# Mutational analysis of a nanobody against LURP-one-related 7

## The target and its site

The target is Protein LURP-one-related 7 from Arabidopsis thaliana. Its site is assembled from strands, loops and part of a helix, and mixes hydrophobic side chains with lysines and arginines. The binder is a 121-residue nanobody, numbered sequentially rather than by an antibody scheme. All structures and effects on binding described here come from computational prediction, not laboratory measurement.

Target sequence: MADSETPYHPDPEDLRRIPVDLFASKKLPGLSSGDLGFADSSEHLVFILRKSSSSLKSLLDSSGVPLFSISRLHNGVWELHKGDVEKRKDLVLTVKRTSKRFSKTESEVSFAGESSENLVIKGVPFQKSCTIYSQDSIVAQTSLMYKLRQIYVGRSKFRLTIFPGSIDHSLVVAMVAIFLQG

Starting nanobody sequence: ELQLVESGGGLVQAGGSLTVSCAASGRTFDLYAMAWSRQAPGKERELVASITEGGSTYYADTVKGRFTISRDNAKNTLYLQMNSLKPEDTAMYYCAADDWMGQWSGDFDYWGQGTQVTVSG

Co-folded model of the target and the binder:
Amino acid sequence: MADSETPYHPDPEDLRRIPVDLFASKKLPGLSSGDLGFADSSEHLVFILRKSSSSLKSLLDSSGVPLFSISRLHNGVWELHKGDVEKRKDLVLTVKRTSKRFSKTESEVSFAGESSENLVIKGVPFQKSCTIYSQDSIVAQTSLMYKLRQIYVGRSKFRLTIFPGSIDHSLVVAMVAIFLQG
Amino acid sequence: ELQLVESGGGLVQAGGSLTVSCAASGRTFDLYAMAWSRQAPGKERELVASITEGGSTYYADTVKGRFTISRDNAKNTLYLQMNSLKPEDTAMYYCAADDWMGQWSGDFDYWGQGTQVTVSG
């Protein structure tokens, strides 16, 4: 008999199934000038976003190792490739805007290969609003820091909450970066 | 670090035209989204126009069709051409820049000190 009523017997996977917050900021310890950092709640860098040009960016890990390159193509389509901007490897995903009505924008994320899972991003880029959906489930969502709450951070641009799921956090950060800049 | 200096403000009669400029120095200009914001006496600062790194533009409804934002990356200069000026356009005009989220609701990290535009009439 399955005992789903014993909350004090936590599975290690249950501890990994809570939402994770990342805080976007340009002023963090160890962050180079010109970069955008994504830090955890203890202000430790997790990801670094670096521009090479208006249409080419790198997502790096906390040590500065390139994870993905992000490039903009014709008609506003964005591509995410593994590896450095100079030695791109496999295409991972594309992001294409599917709707824009004044400030409201929708985009579709298509994974390379035979994956059937497409994601939808909806929001208002001018308001730093971005929600990533897998069908009807929320994968991740940005939120603005309230002015009163900004006292603690002062330096953060927005908060990104990533909900438990199978999608790699680095891919979520890349999707958010594409959507909010486009 | 990026530094911004506005110029070109002055007194102009209603219906007239004026161009304000913003000179940028310190870092590579083409990596920045740029904007013009204005603040009239007793009012909140408002975003007037913005232009992305790639040249896409946005205009507030109050200036659409009358104002044109442009950038010259070779000269590290941002422009705002203002036509058909109205007394309501009287304000301190500020150049602003941001390298990640510059078109977002006037939330810019780099600001100039402003140039005054006064429209009489």

Each mutant is made from, and compared with, the best design so far, called the parent.

## CDR1 and the lysine-bearing strand

L31D is predicted to strengthen binding greatly. Residue 31 keeps its backbone hydrogen bond to target K51, but now packs against target K51 and S54 instead of S53. The pose also shifts: binder A33 and S50 meet target F126, binder T52 hydrogen-bonds to the backbone of target Q181, and binder E53 loses its salt bridge to target K51. An acid plausibly suits these basic, polar surroundings better than leucine, although the gain may owe much to the repositioning. This mutant becomes the parent.

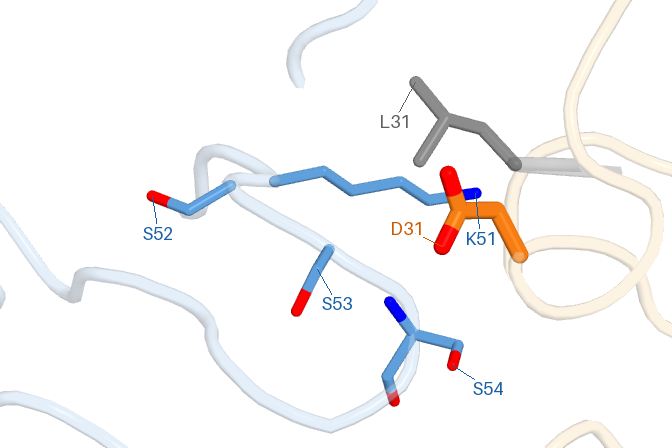
L31D beside target K51, S52, S53 and S54, with the old side chain gray, the new one orange and target residues blue. The close-ups each come from a single predicted structure, whose polar contacts are dashed; the description keeps to bonds found in a majority of the models.

## CDR2 around target F126 and Q181

The predicted effect of S50W on binding is slightly detrimental. Serine packs against target F126, and tryptophan extends this contact to target P125, but binder A33 and T52 lose their packing on F126. The large ring seems to displace its neighbours, and the parent is retained.

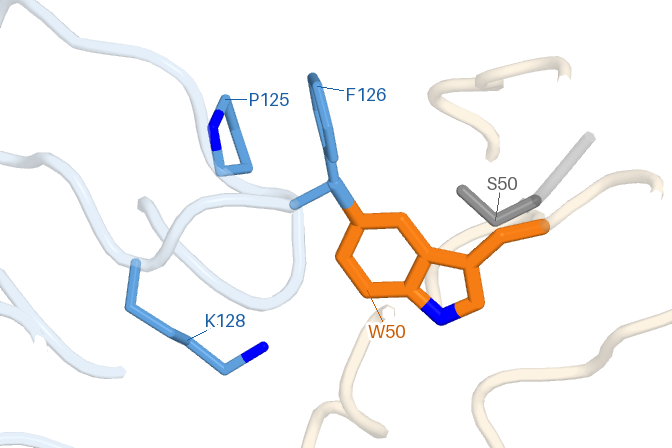
S50W with target P125, F126 and K128.

T52H appears, in the model, to impair binding severely. The parent's threonine rests on target F126 and hydrogen-bonds to the backbone of target Q181. The mutant cannot be placed reliably on the target, so its contacts are unknown, though histidine may be too large to fill both roles. Threonine stays.

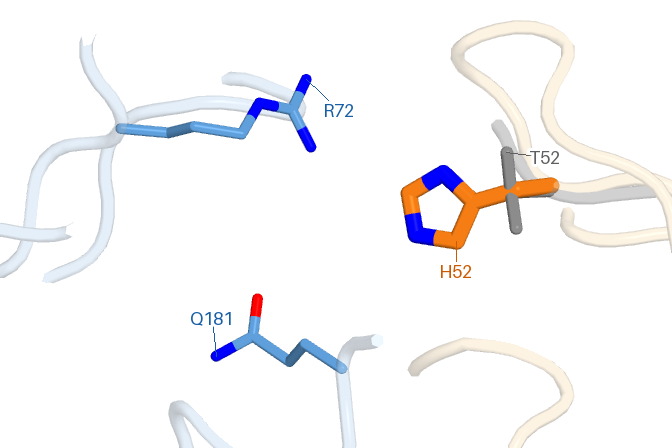
T52H with target R72 and Q181, the old binder superimposed on the new pose.

E53Q is predicted to weaken binding greatly and is discarded. Glutamate packs against target Q181 in the parent, whereas the mutant again has no dependable pose. Since glutamine is similar in size but neutral, the charge may matter at this basic site, but the packing contact alone does not explain the loss.

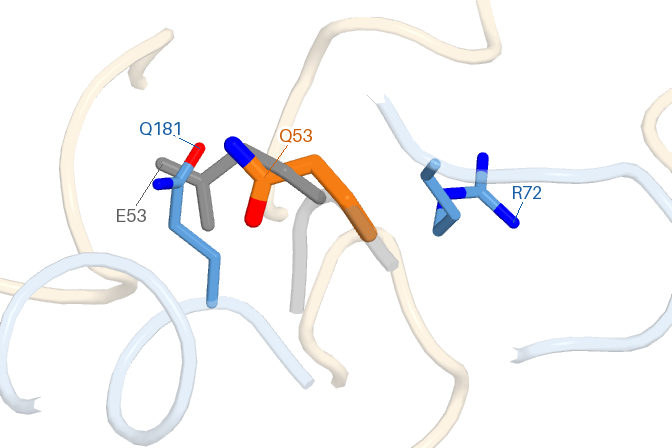
E53Q near target R72 and Q181.

The computed effect of S50G is favorable, and the mutation is carried forward. Glycine only grazes target F126, where serine packed, and binder A33 also loses its packing there. In exchange, binder T52 and S56 reach target P125, and binder Y58 moves from target S103 to Q127. Read alongside S50W, this suggests that a minimal residue at 50 lets CDR2 settle against the target loop.

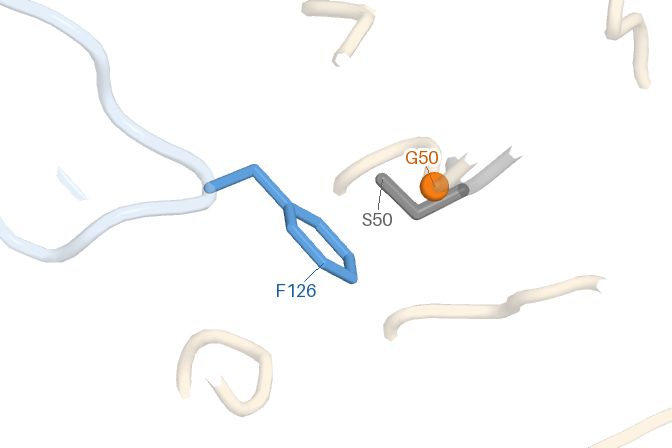
S50G beside target F126.

## CDR3 and CDR1 at the hydrophobic surfaces

W100Q appears to impair predicted binding, though with some doubt. Tryptophan lies against target K26, D35, L36, L49, R50, K51 and K57 and hydrogen-bonds to the backbone of G34. Glutamine keeps that bond and adds one to the backbone of target L49, but packs only on the two leucines. Binder D31 and D99 also lose their backbone bonds to target K51. The added polar contact probably cannot replace a broad aromatic face, and tryptophan is kept.

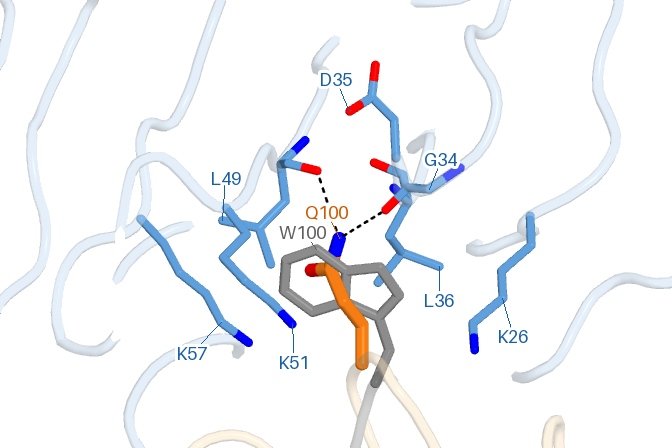
W100Q among target K26, G34, D35, L36, L49, K51 and K57.

A33V leaves predicted binding essentially unchanged. Valine packs against target F126, which alanine scarcely reaches, and CDR2 gains hydrogen bonds, but binder F108 loses its own contact with that ring. The changes may offset one another, and the parent stands.

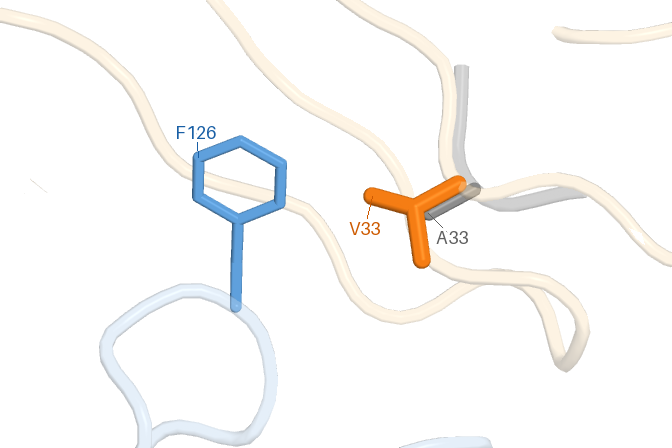
A33V next to target F126.

The modelled effect of M101F is favorable. Methionine contacts a hydrophobic patch formed by target L36, F158, A177 and L180. Phenylalanine preserves these contacts and also reaches target K128 and Q181, so the larger, more rigid side chain probably fills the same space more completely. This mutant is the new parent.

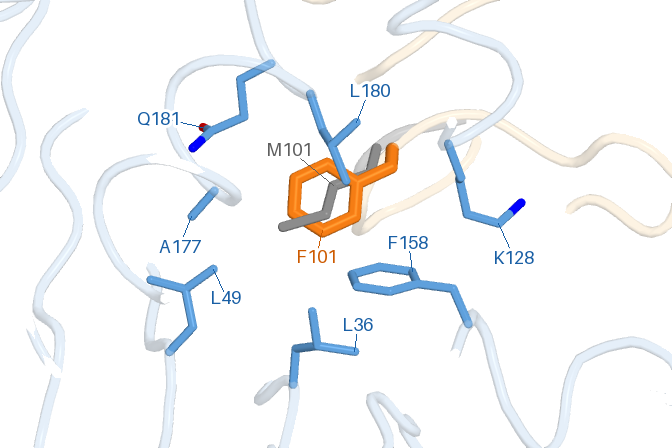
M101F among target L36, L49, K128, F158, A177, L180 and Q181.

## Polar contacts of CDR3 and the edge of CDR2

D99I appears to have little effect on predicted binding and is not adopted. Isoleucine keeps the backbone hydrogen bond to target K51 and adds packing against it. Binder E53 gains a salt bridge to the same lysine while binder D31 loses one to target K57, which may amount to an even trade.

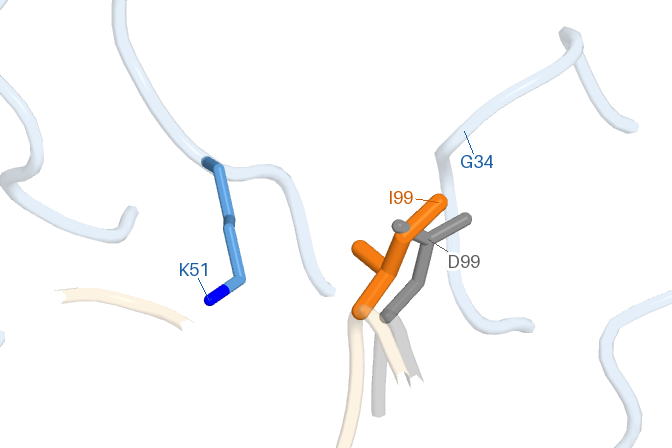
D99I with target G34 and K51.

Y59H leaves computed binding about where it was. Tyrosine makes only marginal contact with target S103, and histidine has no stable partner. Although contacts rearrange elsewhere, this side chain seems to contribute little, and the parent is kept.

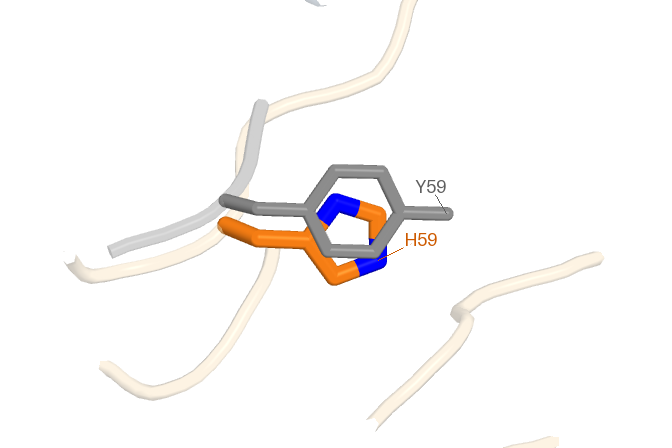
Y59H, with no target residue close enough to be drawn.

The predicted effect of D99Q is favorable, and it joins the parent. Residue 99 makes the same backbone bond to target K51 as before, so the differences lie elsewhere. Binder D31 switches its salt bridge from target K57 to K51, binder Q103 gains a backbone bond to target K128, and binder W104 reaches target A24, while some other packing is lost. Because isoleucine is neutral in effect, removing the charge is not a sufficient explanation. Glutamine may instead help the neighbouring loops sit better.

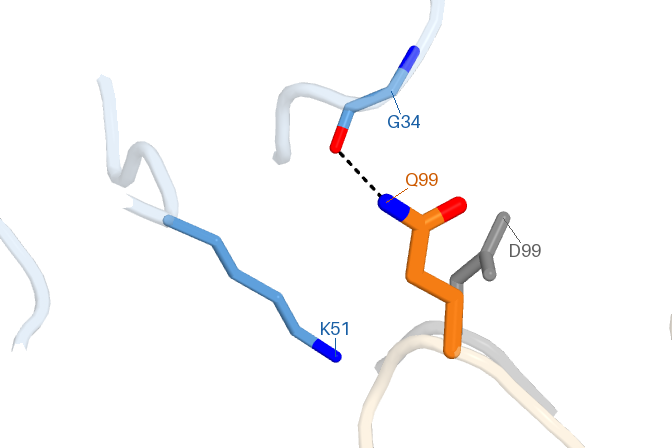
D99Q with target G34 and K51.

## CDR2 and CDR1 facing target F126 and the C-terminus

I51W appears to impair modelled binding severely and is rejected. Neither side chain does more than brush target F126. In the mutant, however, binder D31 loses its packing and salt bridge with target K51, turning toward target S53 and S54, and binder T52 leaves target P125. This position usually faces into the nanobody fold, so tryptophan may distort the loops from within.

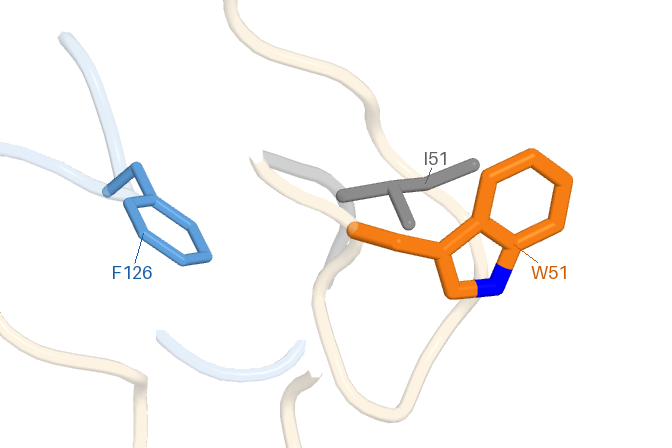
I51W near target F126.

G54S is predicted to weaken binding. Glycine makes backbone hydrogen bonds to target R97 and Q181. Serine keeps the latter and adds contacts with target R72, Q181 and G182, but the R97 bond disappears. So do the backbone bond from binder E53 to target Q181 and the salt bridge from binder D31 to target K51. Glycine, which is retained, may permit a turn that serine strains.

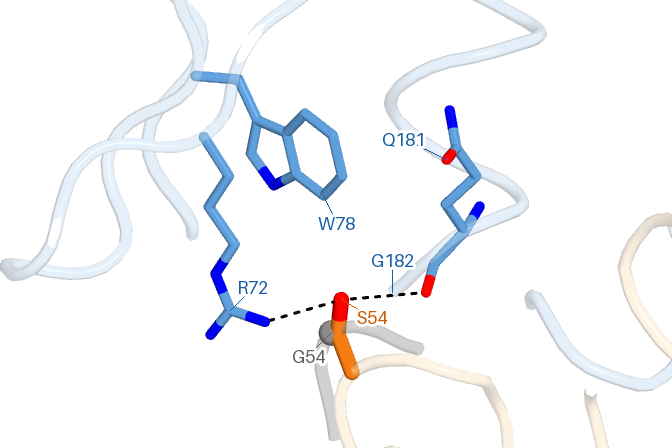
G54S among target R72, W78, Q181 and G182.

The computed effect of A35V is detrimental, so alanine stays. Valine turns a glancing contact with target F126 into direct packing, but binder L47 loses that ring, binder T52 loses target P125, and the salt bridge of binder D31 moves from target K51 to K57. Added bulk here appears to unsettle existing contacts.

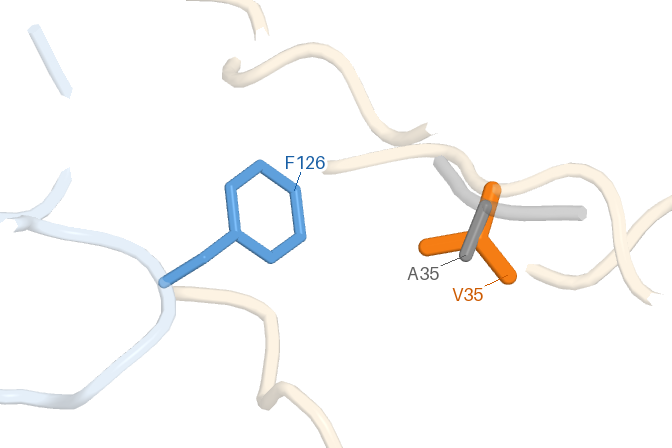
A35V beside target F126.

## The whole interface

The best design is L31D/S50G/D99Q/M101F. It is predicted to bind far better than the starting nanobody, and its interface is modelled with confidence.

Final sequence: ELQLVESGGGLVQAGGSLTVSCAASGRTFDDYAMAWSRQAPGKERELVAGITEGGSTYYADTVKGRFTISRDNAKNTLYLQMNSLKPEDTAMYYCAADQWFGQWSGDFDYWGQGTQVTVSG

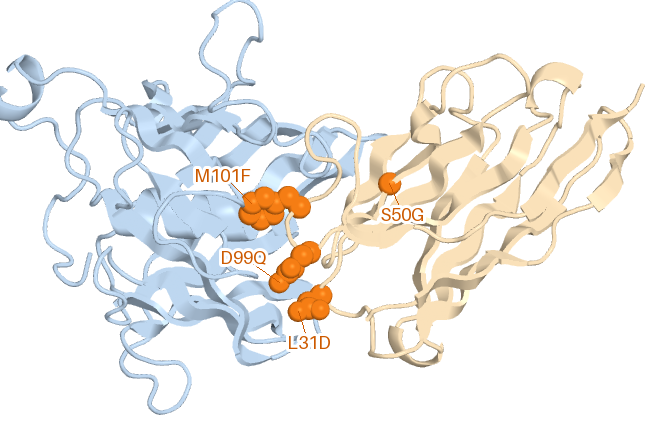
The final complex, with the target pale blue, the binder pale orange and the side chains that differ from the start as orange spheres.

The predictions favor an aromatic CDR3, with W100 across target L36, L49 and K51, F101 in the patch around target F158 and L180, and W104, not varied here, alongside it. They favor acids facing the target's basic residues: D31 pairs with target K51, E53 with target K57 and R72, and D98 and D109 with target K26. At binder position 99, however, glutamine is preferred to aspartate or isoleucine.

In CDR2, the predictions favor glycine at 50 and 54 and threonine at 52, which seem to let the loop approach closely and form backbone hydrogen bonds. They argue against neutralizing E53, enlarging binder residues 35, 50, 51, 52 or 54, and probably against removing the ring at 100. Extra packing on target F126 brings no predicted gain from positions 33, 35 or 50, and in each case it costs a neighbour its contact with that ring.